# Side-chain replacements in a minibinder against a Thermotoga YvlB domain protein

The target is a YvlB N-terminal domain-containing protein from Thermotoga sp., and the sequence studied may represent a single domain. The site combines an exposed strand edge with neighbouring helices and loops, where acidic side chains lie beside methionines and leucines.

Target sequence: MKNEEIMKILKMIEDHKISAQEGMELIDSLEMQKEKKENVKKVLKIMVFDKQKSQRAADITIPFKLATLAFKFIPQDALKEMDKEGMSREDLLEMLKSTEIPDLLKVDTDQYHVEISIERV

Starting binder sequence: SPGETEGARAARVEAYLKTIARLAKRNLQNPDHEVTIRLDDGSVVPITAKDSRQEILEKLRETVRKNPGVILTLTIRNKKKKAVITPIYSMA

Predicted complex (target, then binder):
């Protein structure tokens, strides 16, 4: 479970999608979530399904306080389609701030299905 | 919401309603878009492109007042493409 998520983060660093510092923050957050005594915490779950390839392009869970990193896990083509269909990058960013994130966001386009949800652990 | 104070819930609900109103108004101004706001009982909040953002917000506030804890589904559909964007907000 954690090894798989850590490998996803390391690959994102290798691919230059996130910085090493951002990756370290994600890894630290994952290791601390399980071992720290946080009674109520929130995570953001992001799933991106590529309809053309019939496979998941992203399936990641990040701590809610790092929600602004969500853009780095969504393919650029999907972000362009979302923007063209009424959900601008600015709108999505404001939605990812702590008080304005919907409980569930679904986006369906010709090529992608995206789900972004909040889970309280 | 478990563990959430009433003050925090009220602030979250107000922030949700402002976001819904803003997204709905922006998208109602696009003639290629269809915008609906639906309650979990299937009923629809009546909005049109002639409504201001503030008028939409007031309709949403009234809806939540009459239906505490309602789930509101905003659907933005492109009439010319198959794209659908559906943010879902729980007021509970």
């Amino acid at each position: 479970m954690k090894n798989e998520e850590i490998m996803k983060i390391l690959k994102m660093i290798e691919d230059h999608k996130i910085s090493a510092q951002e990756g370290m923050e994600l890894i630290d957050s994952l290791e601390m979530q399980k071992e720290k005594k946080e009674n109520v915490k929130k995570v953001l779950k992001i799933m991106v399904f590529d309809k053309q390839k019939s496979q998941r392009a992203a399936d990641i869970t990040i701590p809610f306080k790092l929600a602004t990193l969500a853009f780095k896990f969504i393919p650029q083509d999907a972000l362009k389609e979302m923007d063209k269909e009424g959900m601008s990058r600015e709108d999505l960013l404001e939605m990812l701030k702590s008080t304005e994130i919907p409980d569930l966001l679904k986006v369906d386009t010709d090529q992608y299905h995206v789900e972004i949800s909040i889970e309280r652990v | 919401s478990p563990g959430e104070t009433e003050g925090a819930r009220a602030a979250r609900v107000e922030a949700y309603l402002k976001t819904i109103a803003r997204l709905a108004k922006r998208n109602l101004q696009n003639p290629d878009h269809e915008v609906t706001i639906r309650l979990d009982d299937g009923s629809v909040v009546p909005i049109t492109a002639k409504d201001s953002r503030q008028e939409i917000l007031e309709k949403l506030r009234e809806t939540v007042r009459k239906n505490p804890g309602v789930i509101l589904t905003l659907t933005i559909r492109n009439k010319k493409k198959k794209a659908v964007i559906t943010p879902i907000y729980s007021m509970a």

The 92-residue binder pairs its third strand with target residues Asp103 to Asp108, while its first helix lies near target Asp91 and Glu100. All structures and binding outcomes here are computed, not measured. Each step makes a replacement in the baseline, the best design so far.

## 1. Ile85Thr

There is reason to expect that Ile85Thr makes binding much weaker. In the binder's third strand, Ile85 rests against target Glu85, Gly86, Met87 and Val107, whereas the threonine variant cannot be placed reliably on the target. Threonine keeps the branched shape but is smaller and polar, suggesting that this patch needs hydrocarbon bulk.

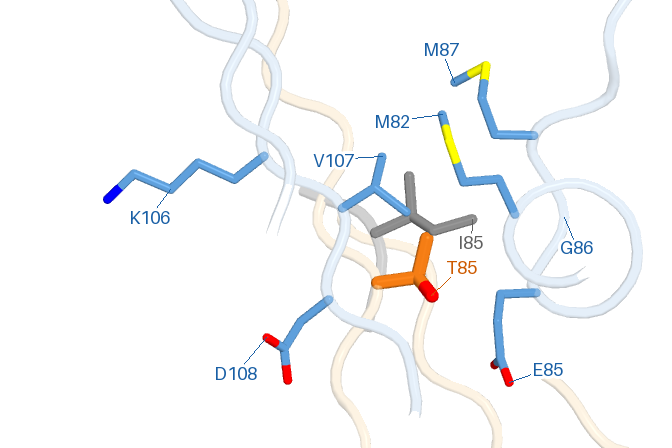
Ile85Thr near target Glu85, Met87 and Val107, with the old side chain gray, the new one orange and target residues blue. Only one of the repeated predictions is pictured each time, with dashes for its possible hydrogen bonds; the text goes by what most predictions agree on, which may be fewer bonds.

## 2. Ile85Asn

The binder bearing Ile85Asn is predicted to underperform the baseline by a wide margin. Again, isoleucine's packing gives way to an uncertain binding arrangement. An amide is probably costly to bury against target Met87 and Val107, so the binder keeps Ile85.

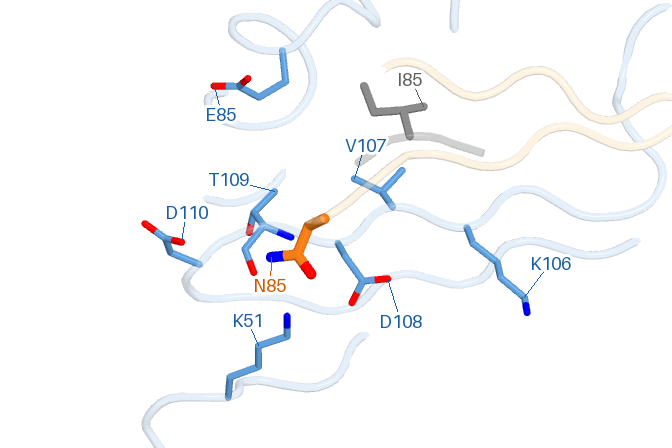
Ile85Asn, laid onto the earlier design's pose, near target Glu85 and Val107.

## 3. Lys82Asn

Modelled binding by the Lys82Asn variant surpasses that of the baseline. In the loop before the binder's third strand, lysine only grazes target Asp108 and Asp110. Asparagine hydrogen-bonds to Asp110, and their backbones also pair.

Elsewhere, binder Ser1 bonds to target Arg120, binder Arg26 and Asn27 engage target Gly86, and binder Lys81 no longer sits near the like-charged target Lys84. The gain may be spread across these adjustments, and Lys82Asn is carried forward.

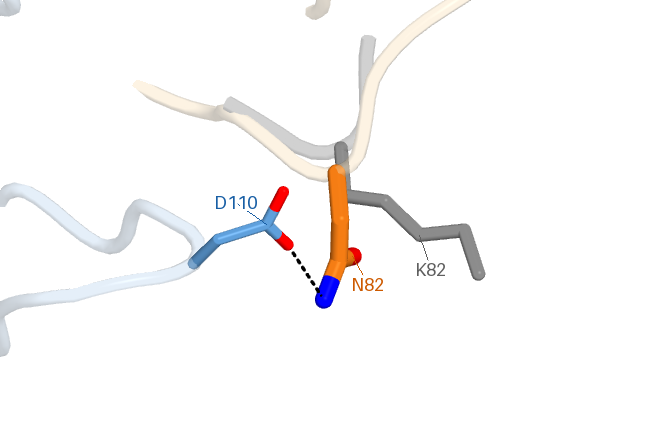
Lys82Asn beside target Asp110.

## 4. Ser90Asn

Predicted affinity is essentially unaltered by Ser90Asn. At the end of the binder's third strand, both residues hydrogen-bond to target Asp103 through their backbone, which plausibly makes the side chain unimportant. The baseline stands.

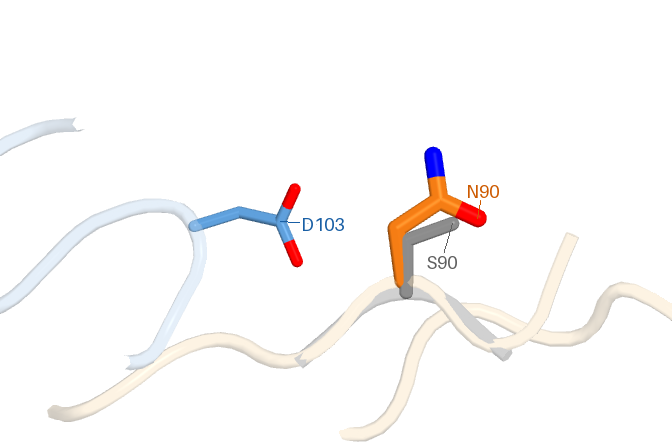
Ser90Asn beside target Asp103.

## 5. Ile88His

Ile88His is expected to weaken binding. Like isoleucine, histidine at this binder strand position pairs its backbone with target Asp103 and Leu104 and leans on Leu104, so the contacts alone do not explain the loss. A polar ring may complement leucine less well than an aliphatic side chain does. Ile88 is retained.

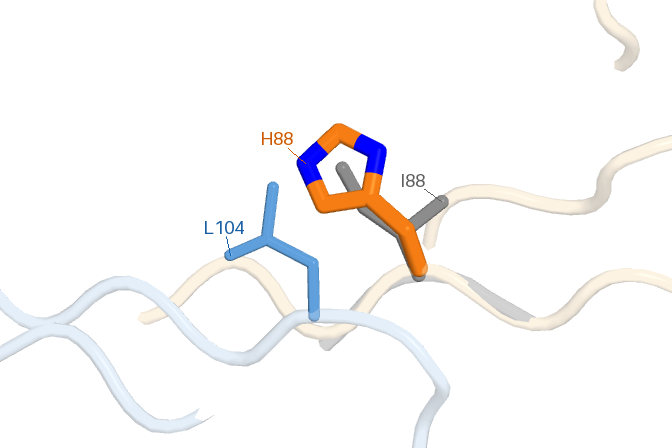
Ile88His beside target Leu104.

## 6. Asn78Ala

The binder bearing Asn78Ala performs like the baseline in the predictions. Alanine, in the binder's second strand, still touches target Glu85 but loses asparagine's hydrogen bond to it. Contacts along the binder's first helix also rearrange, so the bond is either dispensable or compensated. The replacement is not kept.

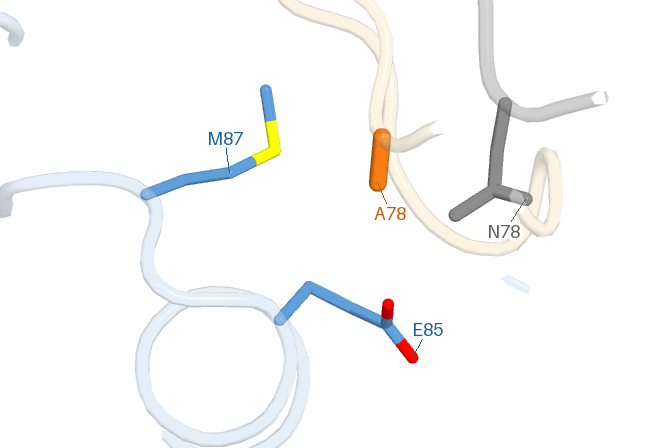
Asn78Ala near target Glu85 and Met87.

## 7. Ser90Asp

Computed binding by the Ser90Asp variant resembles that of the baseline. The binder's backbone bond to target Asp103 survives, and placing an acid beside that acidic residue carries no evident cost. Ser90 remains.

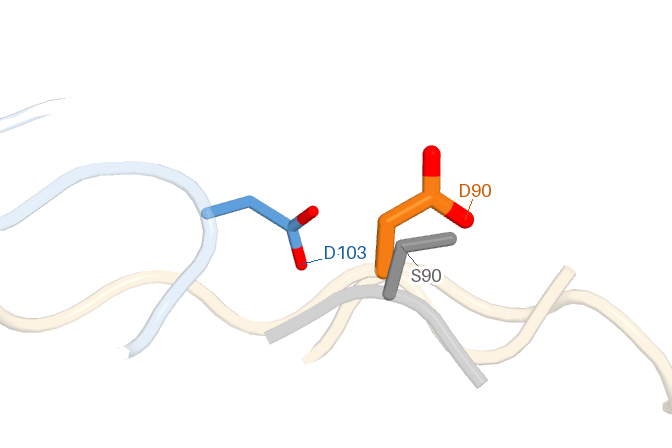
Ser90Asp beside target Asp103.

## 8. Pro87Leu

Predicted affinity improves with Pro87Leu. Proline, in the binder's third strand, contacts target Pro102 and Leu105. Leucine gives up Pro102, keeps Leu105 and reaches target Met87 and Met95, while neighbouring binder Thr86 settles against target Lys106.

The longer nonpolar side chain probably fills this hydrophobic patch better, and removing proline's ring may also ease the strand's geometry. Pro87Leu joins Lys82Asn in the baseline.

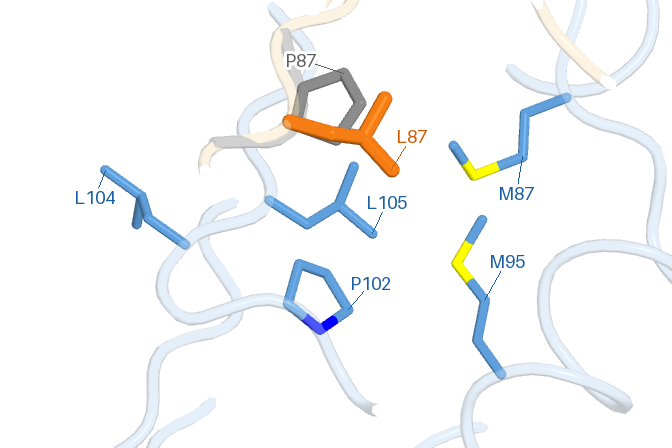
Pro87Leu among target Met87, Met95, Pro102 and Leu105.

## 9. Asn82Pro

There is reason to expect that Asn82Pro makes binding neither stronger nor weaker. Proline has no backbone amide hydrogen, and the binder loop loses its pairing with target Asp110, now only brushing Asp108, Thr109 and Asp110. That pairing is therefore unlikely to explain the gain in step 3 by itself. Asn82 stays.

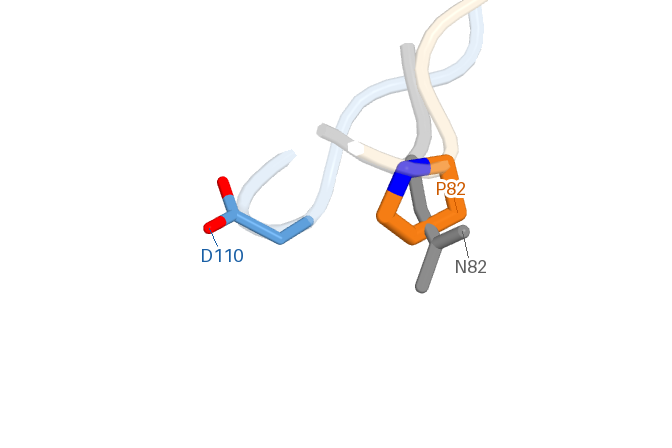
Asn82Pro beside target Asp110.

## 10. Arg26Leu

The binder bearing Arg26Leu is predicted to fall far below the baseline. From the binder's first helix, arginine forms a salt bridge with target Asp91 and a hydrogen bond to the backbone of target Gly86. Leucine can make neither and scarcely reaches Asp91. Arginine's length and charge appear to anchor the helix, and it is retained.

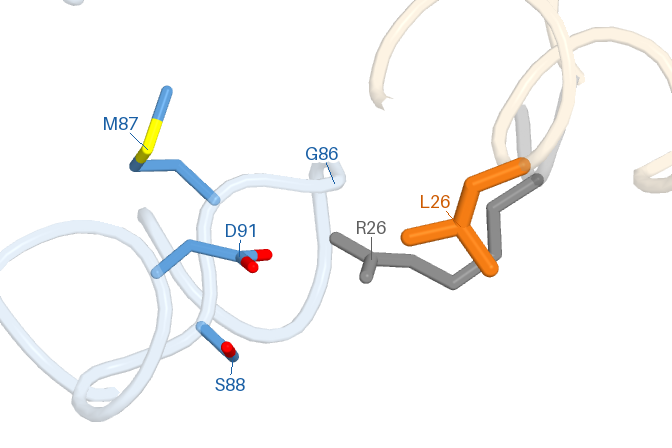
Arg26Leu near target Gly86 and Asp91.

## 11. Ala83Ser

Modelled binding by the Ala83Ser variant is comparable to that of the baseline. At the start of the binder's third strand, serine keeps alanine's contact with target Glu85 and adds Thr109, while binder Asn82 loses its backbone bond to target Asp110. These polar surroundings seem to accept either small residue, and the baseline is unchanged.

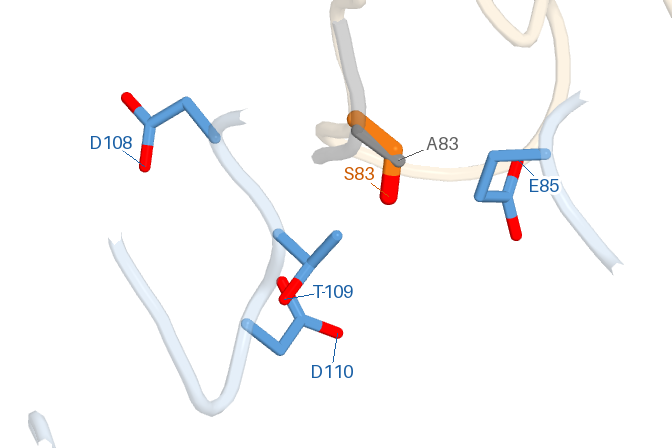
Ala83Ser near target Glu85 and Thr109.

## 12. Ser90Glu

Ser90Glu leaves predicted affinity about the same. The binder's glutamate preserves the backbone bond to target Asp103 and lies against that residue, bringing like charges close. Added packing may offset the repulsion, or both may be minor. It is not adopted.

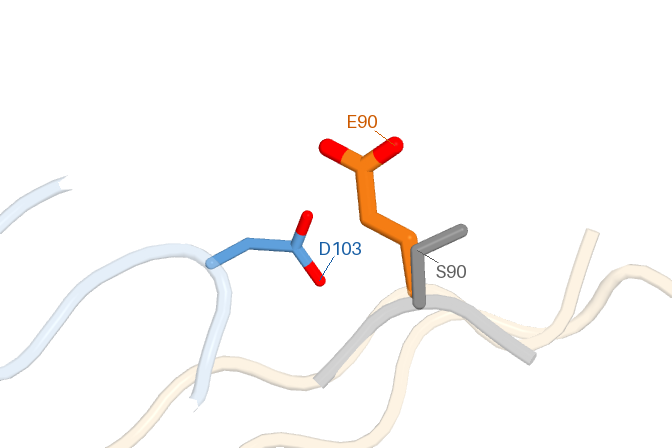
Ser90Glu beside target Asp103.

## 13. His33Thr

His33Thr is expected to make binding weaker. Histidine extends from the binder's first strand to rest on target Glu85, whereas threonine makes no lasting contact with the target. The shorter side chain probably cannot span the gap, and His33 is kept.

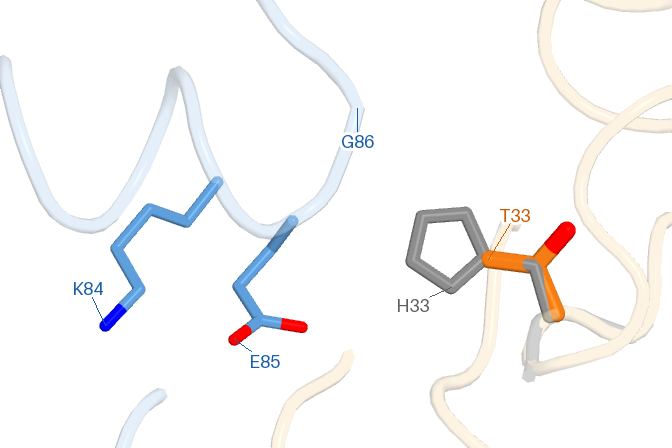
His33Thr near target Lys84, Glu85 and Gly86.

## 14. Ser1Ala

The binder bearing Ser1Ala is predicted to match the baseline. Serine's hydrogen bond to target Arg120 disappears, and alanine finds no stable partner. A bond from the binder's presumably mobile terminus seems to be worth little. Ser1 remains.

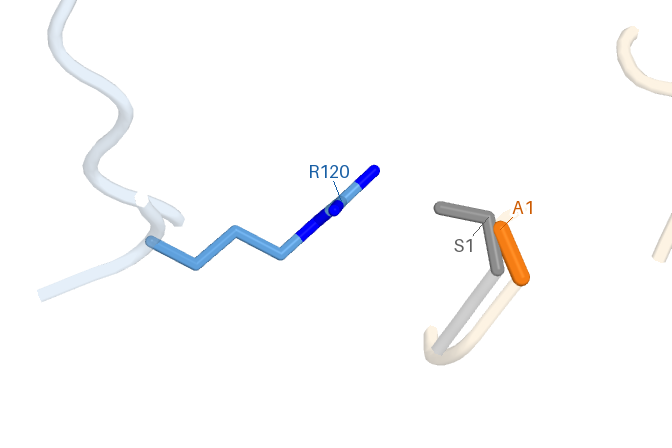
Ser1Ala near target Arg120.

## 15. Asn82Arg

Computed binding by the Asn82Arg variant resembles that of the baseline. Arginine preserves the binder loop's backbone bond with target Asp110 and adds a salt bridge to target Asp108, but also approaches the positive target Lys51, so the effects may cancel. Asn82 is kept. Since proline and arginine both serve here, the contacts leave asparagine's advantage over lysine unresolved.

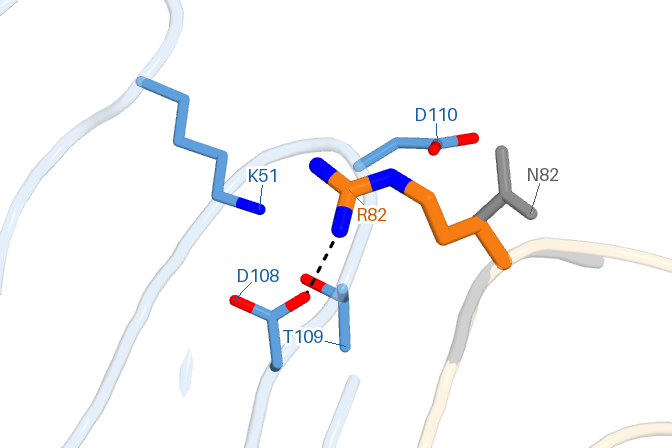
Asn82Arg among target Lys51, Asp108 and Asp110.

## 16. Ser90Gln

Predicted affinity is largely unaffected by Ser90Gln. The backbone bond to target Asp103 persists, as with every residue tried here, although binder Ile85 and Leu87 lose contact with target Met87. The baseline stands.

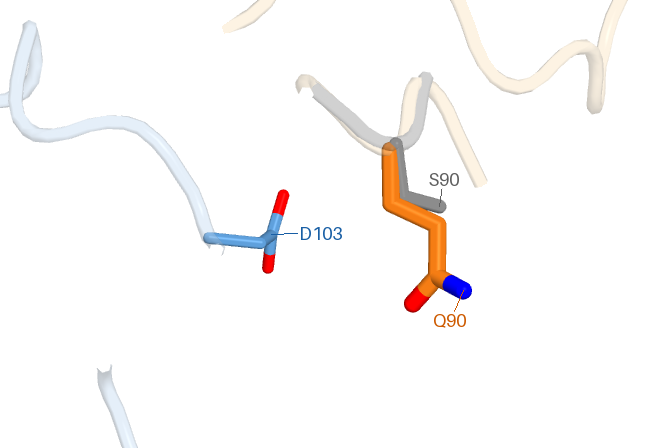
Ser90Gln beside target Asp103.

## The resulting design and what the target wants

The best design carries Lys82Asn and Pro87Leu. Its interface is modelled with confidence, and it is predicted to bind far better than the starting binder.

Final binder sequence: SPGETEGARAARVEAYLKTIARLAKRNLQNPDHEVTIRLDDGSVVPITAKDSRQEILEKLRETVRKNPGVILTLTIRNKKKNAVITLIYSMA

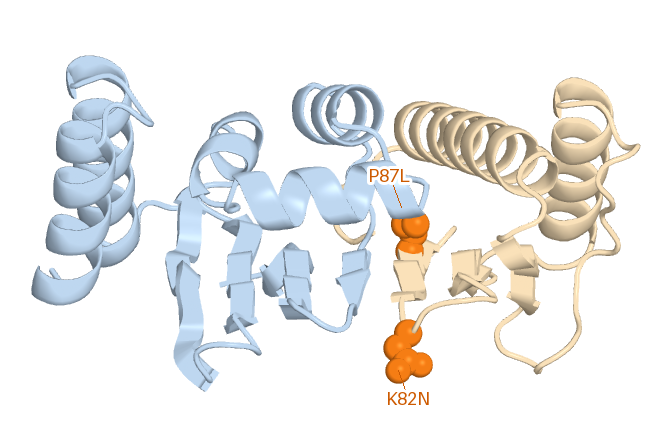
The final complex, with the target pale blue, the binder pale orange and the side chains that differ from the start as orange spheres.

The predictions favor a binder strand that pairs with the target's edge from Asp103 to Asp108 and presents aliphatic side chains. Binder Ile85 meets target Met87 and Val107, binder Leu87 reaches target Met87, Met95 and Leu105, and binder Ile88 covers target Leu104. They disfavor the polar replacements tried at 85 and 88, and prefer leucine to proline at 87.

Beside the strand, the predictions favor a long, positive side chain at binder position 26, where arginine engages target Asp91 and Gly86, and one with histidine's reach at 33 to meet target Glu85. Leucine at 26 and threonine at 33 are best avoided.

The periphery is more permissive. Binder position 82 favors asparagine over lysine but also accepts proline or arginine, positions 1 and 78 tolerate alanine, 83 tolerates serine, and 90 accepts every amide and acid tried. Gaining or losing an individual polar contact at these margins is expected to matter much less than preserving the hydrophobic strand and the arginine anchor.